Scientist: A phenylalanine sits just past the end of a strand in our target, phytanoyl-CoA dioxygenase from Phenylobacterium.

The target sequence is: MEHPRTGLTADQAETYARDGVVRLSGLISASDIERMRDAVWRKLHARPGRAARPSKLTARDGEFDAMASPAIRGLLDDLLSEWAEPTRWGLPLVAFHTGEAVWDVPHENWHIDLGGLPGEYALARFFVILEPSRPGGGGTGYVAGSHRLFAAIVEREGRLRSSAEARRRLIERAPWFGELSSTRPGEDRIQRFMQEGAEIDGVRVRVCEMLGDPGDVIVMHPLMLHAPMPNVLPTPRMMLTQFVYGRR

The starting minibinder, 69 residues long, is: MPPTSEEVLAFLALDPDDKDSPKPTLAKEGWILVKVIIEDDEDDPDLTTYHVTLKNPKGEIYKGPVTRR

Co-folded model of the target and the binder:
Amino acid sequence: MEHPRTGLTADQAETYARDGVVRLSGLISASDIERMRDAVWRKLHARPGRAARPSKLTARDGEFDAMASPAIRGLLDDLLSEWAEPTRWGLPLVAFHTGEAVWDVPHENWHIDLGGLPGEYALARFFVILEPSRPGGGGTGYVAGSHRLFAAIVEREGRLRSSAEARRRLIERAPWFGELSSTRPGEDRIQRFMQEGAEIDGVRVRVCEMLGDPGDVIVMHPLMLHAPMPNVLPTPRMMLTQFVYGRR
Amino acid sequence: MPPTSEEVLAFLALDPDDKDSPKPTLAKEGWILVKVIIEDDEDDPDLTTYHVTLKNPKGEIYKGPVTRR
Repeated sequence: MEHPRTGLTADQAETYARDGVVRLSGLISASDIERMRDAVWRKLHARPGRAARPSKLTARDGEFDAMASPAIRGLLDDLLSEWAEPTRWGLPLVAFHTGEAVWDVPHENWHIDLGGLPGEYALARFFVILEPSRPGGGGTGYVAGSHRLFAAIVEREGRLRSSAEARRRLIERAPWFGELSSTRPGEDRIQRFMQEGAEIDGVRVRVCEMLGDPGDVIVMHPLMLHAPMPNVLPTPRMMLTQFVYGRR
Repeated sequence: MPPTSEEVLAFLALDPDDKDSPKPTLAKEGWILVKVIIEDDEDDPDLTTYHVTLKNPKGEIYKGPVTRR
């Protein structure tokens, strides 16, 4: 049995296969992170702790080229078969405090990122963390293991046409997904969906938050059920996102 | 009355340090920027699309792309 060749330890590769999300710590230098963070704040005409106003980008200047570095390309080569060079690297995402005082597992917007035609699913989505992502701080929520359930559906029935179809298929297999996507009085959603989780068709699933430090890279499986989470912390969540597609 | 694209773009252009400019409608109504994804157009350097989530004091949500030159 061969270990994964490069870019991931055996434990990281196992985590990615099992959970569908893996974090690689400190893959991008502090100086690159500082430069990219400053570029995002400049695009927002803001400083930490002040109201933000997005500005028009007047020229392209390669401000997120660290996402196209040899280290990141090597990671993608190790994780993916034949991937296509993106035409543009890096989409800034900033999530501010939502006004809620208490964090909870959301019931809305659980989805998979789907393409249109067969073969147009992203091969992966990855994120570069620019500001610390702490519990309750608006990190993407995901259902660890759900990619394996969807992979079985895709293998049997072909590609799904919409996120709504994907949710219907999961709800048909287990009411747990319907309950995740709805509200119920008196429900302790953190205990039920994050701590307890469920076992469905031999797959352990639970809701997780996407956490990390500046410079971390997080890779998410393309069939991962995920949702935006509330940010109840005073600091904004900031990351660069990137879809990676296969060659046509 | 959902925000219009023009109202959103005016809101996004607000300079909080410019006291001489009138506040845009959404700022007067108490809308805040909750989330933004900034997408520069691949081909036209003058175009940027903002995928925003805005929230008002009543808890109403606006989500949209809005595109600005």

Colleague: That is target Phe96, and the binder's first strand pairs with the stretch leading to it. All structures and outcomes here come from comparing predicted interfaces, not from measurement.

Scientist: Each trial mutates the incumbent, our best binder so far. What would you expect from valine 36 to leucine with arginine 68 to glutamine?

Colleague: Expect much weaker binding, likely. Val36, in the first strand, touches target Val94 and Phe96, while Arg68, in the third, hydrogen-bonds to the target backbone at Pro54 and Ser55. The variant has no reliable placement, and neither mutation can be singled out.

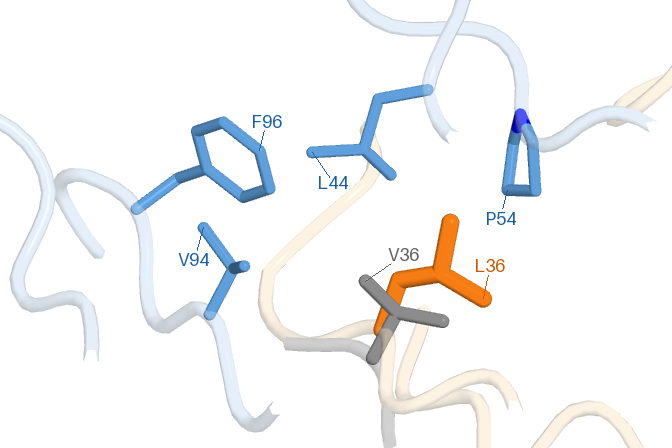
Valine 36 to leucine, old side chain gray and new orange, with target Val94 and Phe96 in blue. Each close-up shows one of several predicted models, with close polar atoms joined by dashes; some don't hold up in repeat predictions, and the text doesn't count them.

Scientist: Evaluate leucine 33 to alanine with glutamate 42 to aspartate.

Colleague: It probably underperforms the incumbent by far. Strand residue Leu33 rests against target Phe96, and loop residue Glu42 hydrogen-bonds to target Thr87. Shortening both may cost those contacts, though the new arrangement is uncertain.

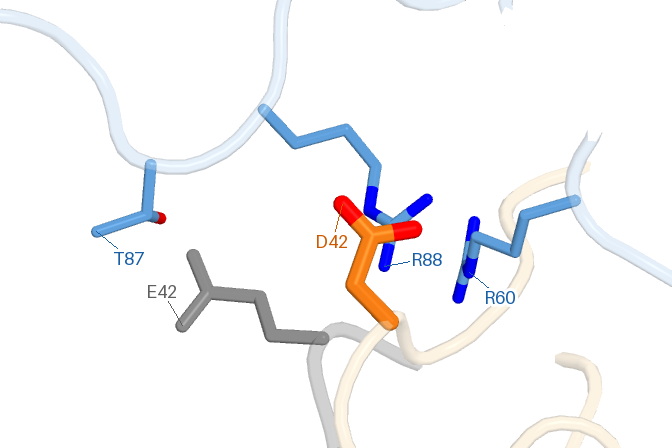
Glutamate 42 to aspartate, with target Arg60, Thr87 and Arg88.

Scientist: Imagine valine 34 to methionine with aspartate 40 to tyrosine. How would affinity compare?

Colleague: Predicted affinity is far lower, with no dependable pose. Val34 pairs its backbone with target Phe96, and Asp40, further along the strand, forms a salt bridge with target Lys43. Added bulk or lost charge could be responsible.

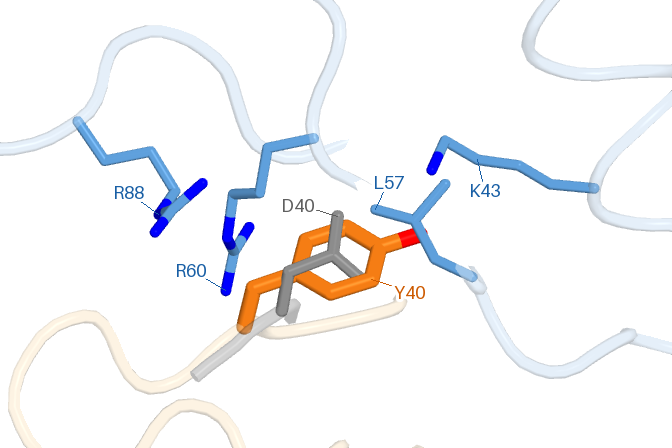
Aspartate 40 to tyrosine, with target Lys43, Leu57 and Arg60.

Scientist: Does aspartate 40 to alanine with glutamate 42 to serine weaken the interaction?

Colleague: Yes, severely, in the prediction. Two acids disappear, the partners of target Lys43 and Thr87. This lysine- and arginine-rich patch may favor negative charge, but the variant's contacts are unresolved.

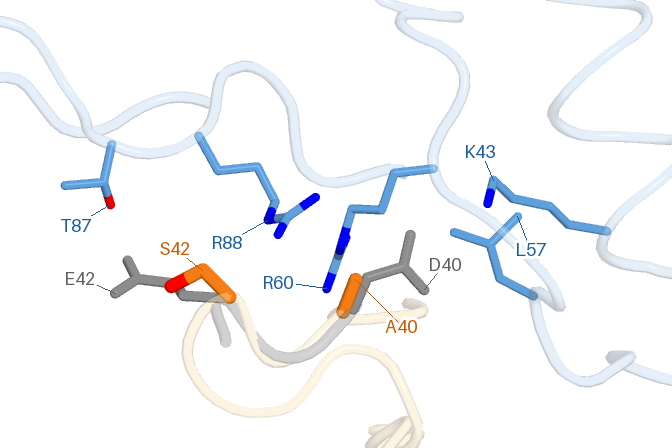
Aspartate 40 to alanine and glutamate 42 to serine, with target Lys43 and Thr87.

Scientist: Tell me whether tyrosine 50 to arginine affects binding.

Colleague: It seems to: modelled binding weakens greatly, leaving no convincing pose. Tyr50, in the second strand, lies against target Pro54 and hydrogen-bonds to the backbone of target Ser55. Aromatic rings stack well on proline, which flexible, charged arginine may not reproduce.

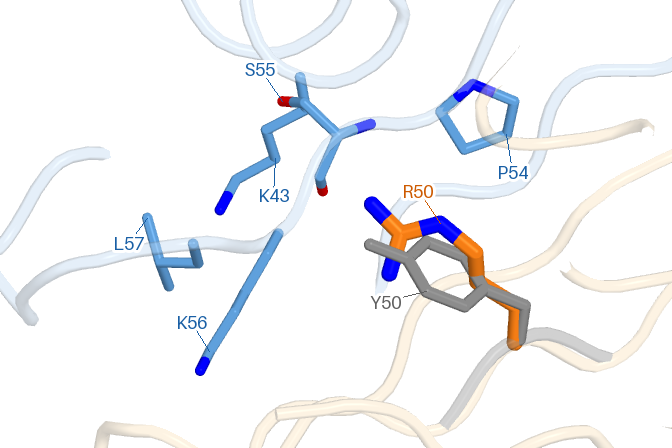
Tyrosine 50 to arginine, with target Pro54 and Ser55.

Scientist: Is arginine 69 to isoleucine predicted to be an improvement?

Colleague: No, a large step backward. The binder's last residue only grazes target Lys56, so its contacts don't explain why the pose becomes uncertain.

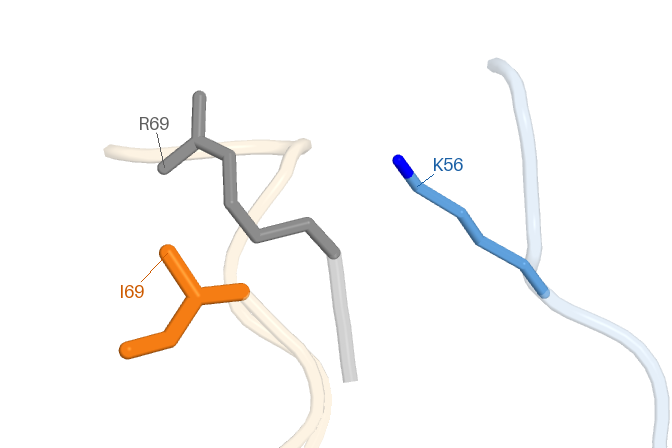
Arginine 69 to isoleucine, with target Lys56.

Scientist: What would you expect from isoleucine 37 to threonine?

Colleague: Expect far weaker binding, likely, with no settled placement. Ile37, in the first strand, covers target Leu91 and Leu93. Threonine keeps the branching that suits strands but is smaller and polar, presumably a poor partner for two leucines.

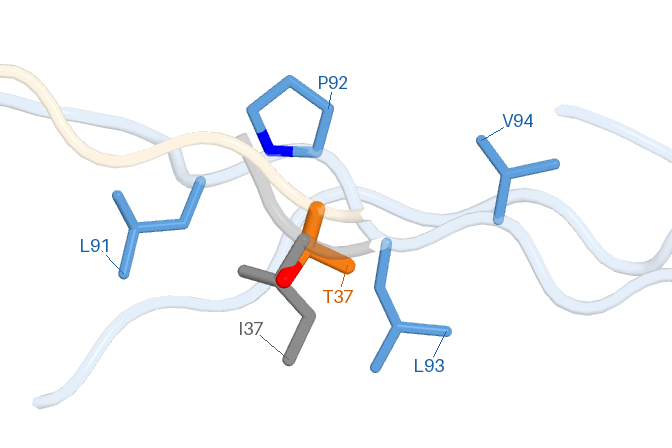
Isoleucine 37 to threonine, with target Leu91 and Leu93.

Scientist: Evaluate isoleucine 37 to tryptophan with aspartate 40 to glutamate.

Colleague: It probably falls far below the incumbent. Hydrophobicity remains for the target's leucines, and charge for its Lys43, so size may be the trouble. The pose is unreliable, and either mutation could be at fault.

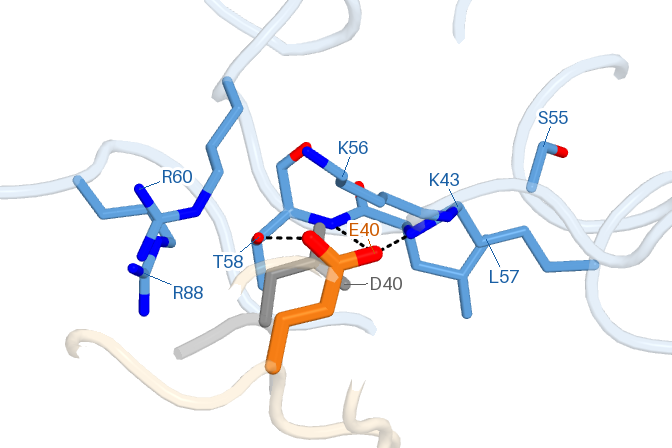
Aspartate 40 to glutamate, with target Lys43, Arg60 and Arg88.

Scientist: Imagine only isoleucine 38 to aspartate. How would affinity compare?

Colleague: Computed affinity is much lower, without a trustworthy pose. Ile38 nestles against target Lys43 and Leu44 while its backbone bonds to target Pro92. Aspartate probably sacrifices that packing and puts a charge against nonpolar surface.

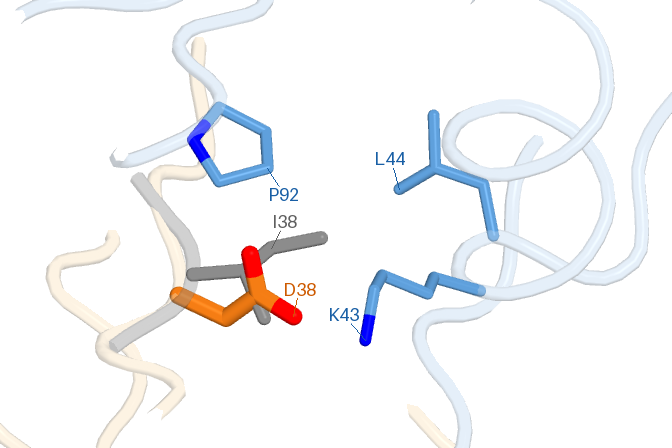
Isoleucine 38 to aspartate, with target Lys43, Leu44 and Pro92.

Scientist: Does valine 36 to isoleucine weaken the interaction?

Colleague: No, the predicted interaction tightens, making this the incumbent. Ile36 keeps target Val94 and Phe96 and also reaches Leu44. The extra hydrophobic contact apparently outweighs hydrogen bonds lost by binder Tyr50, Lys55 and Arg68. Unlike leucine, isoleucine retains valine's branching near the backbone, though the leucine trial included another mutation.

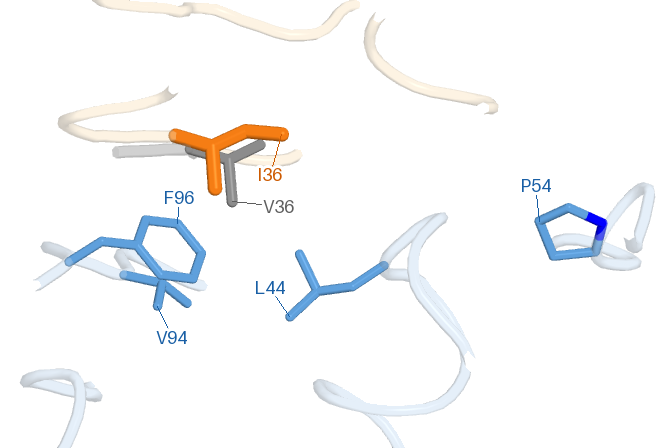
Valine 36 to isoleucine, with target Leu44, Val94 and Phe96.

Scientist: Tell me whether glutamate 42 to aspartate alone affects binding.

Colleague: It seems to: predicted binding weakens. Asp42 still touches target Thr87 but loses that hydrogen bond, gaining a backbone hydrogen bond with target Arg60 and a salt bridge with target Arg88. Glutamate's reach may matter more than those additions.

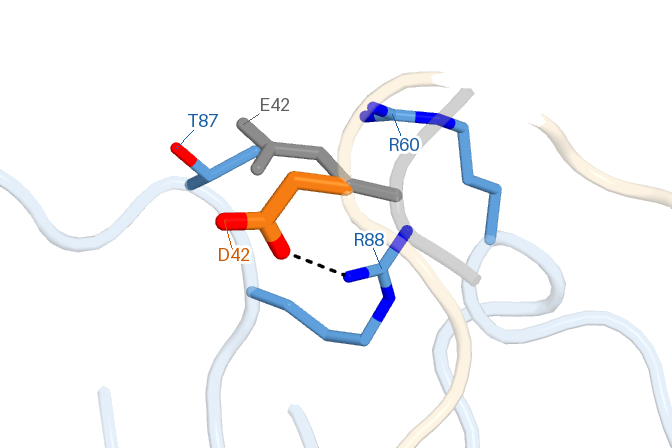
Glutamate 42 to aspartate, with target Arg60, Thr87 and Arg88.

Scientist: Is lysine 23 to isoleucine with lysine 55 to arginine predicted to improve on the incumbent?

Colleague: Yes, and both carry forward. Position 23, in the second helix, has no lasting target contact either way. Lys55, in the second strand, only brushes target Glu100, whereas Arg55 hydrogen-bonds to target Thr98's backbone. The binder also shifts, setting its Pro3, Ser5 and Val8 against target Trp41, Phe96 and Leu44, respectively, while its Ile36 leaves Phe96. Neither mutation earns sole credit.

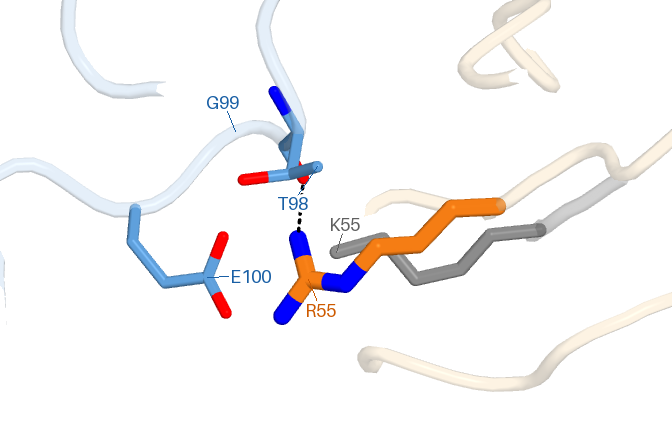
Lysine 55 to arginine, with target Thr98 and Glu100.

Scientist: What would you expect from leucine 33 to methionine?

Colleague: Expect weaker binding, likely. Both side chains touch target Phe96, and binder Val8 now joins in, so the contacts don't explain the decline.

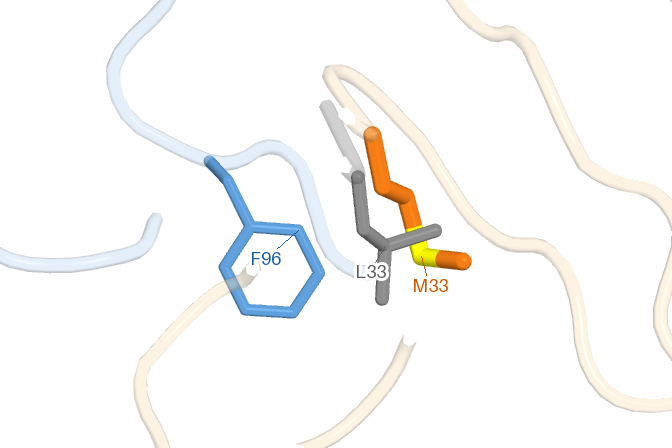
Leucine 33 to methionine, with target Phe96.

Scientist: Evaluate glutamate 7 to arginine with arginine 69 to tyrosine.

Colleague: It probably underperforms badly, with no credible placement. Glu7, in the first helix, merely skims target Pro48, as Arg69 does target Lys56, which explains little. Both trials replacing Arg69 fare poorly, but the charge reversal could also contribute.

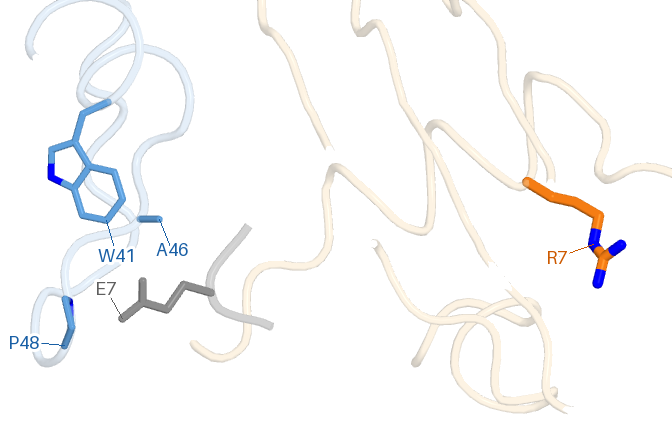
Glutamate 7 to arginine, with target Trp41 and Pro48.

Scientist: Imagine only phenylalanine 11 to isoleucine. How would affinity compare?

Colleague: Predicted affinity is higher, so the mutation stays. Phe11, in the first helix, hardly reaches target Lys43 and Leu44, whereas Ile11 sits against target His45. Binder Pro16 gains target Pro48, and binder Asp40 and Pro45 engage target Arg53. Perhaps the smaller side chain lets the surfaces settle together.

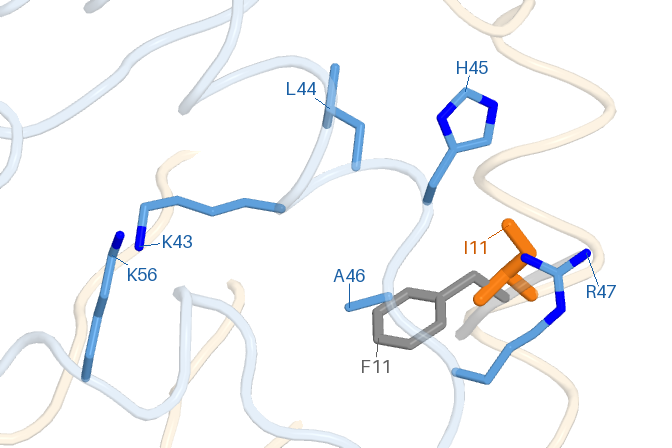
Phenylalanine 11 to isoleucine, with target Lys43, Leu44 and His45.

Scientist: Which design comes out best?

Colleague: The one carrying Ile11, Ile23, Ile36 and Arg55, predicted to be far better than the start: MPPTSEEVLAILALDPDDKDSPIPTLAKEGWILVKIIIEDDEDDPDLTTYHVTLRNPKGEIYKGPVTRR

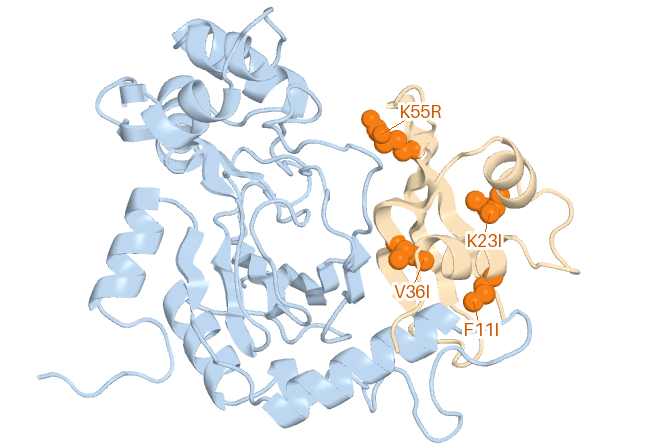
The final complex, target pale blue and binder pale orange, with mutated side chains as orange spheres.

Scientist: So what does this target want from a binder?

Colleague: The predictions favor a strand whose backbone pairs with target Pro92, Val94 and Phe96, bearing branched hydrophobic side chains: Leu33 for the target's Phe96, Ile36 and Ile38 for its Leu44, and Ile37 for its Leu91 and Leu93. Around that strand, they favor Ile11 against target His45, Glu42 reaching target Thr87, and aromatic Tyr50 on the binder. Asp40 by target Lys43 and Arg55 by target Thr98 and Glu100 also look useful, though no trial isolates them.

They disfavor polar replacements at binder positions 37 and 38, methionine at 33, a shorter acid at 42, arginine at 50 and, for unclear reasons, replacing Arg69.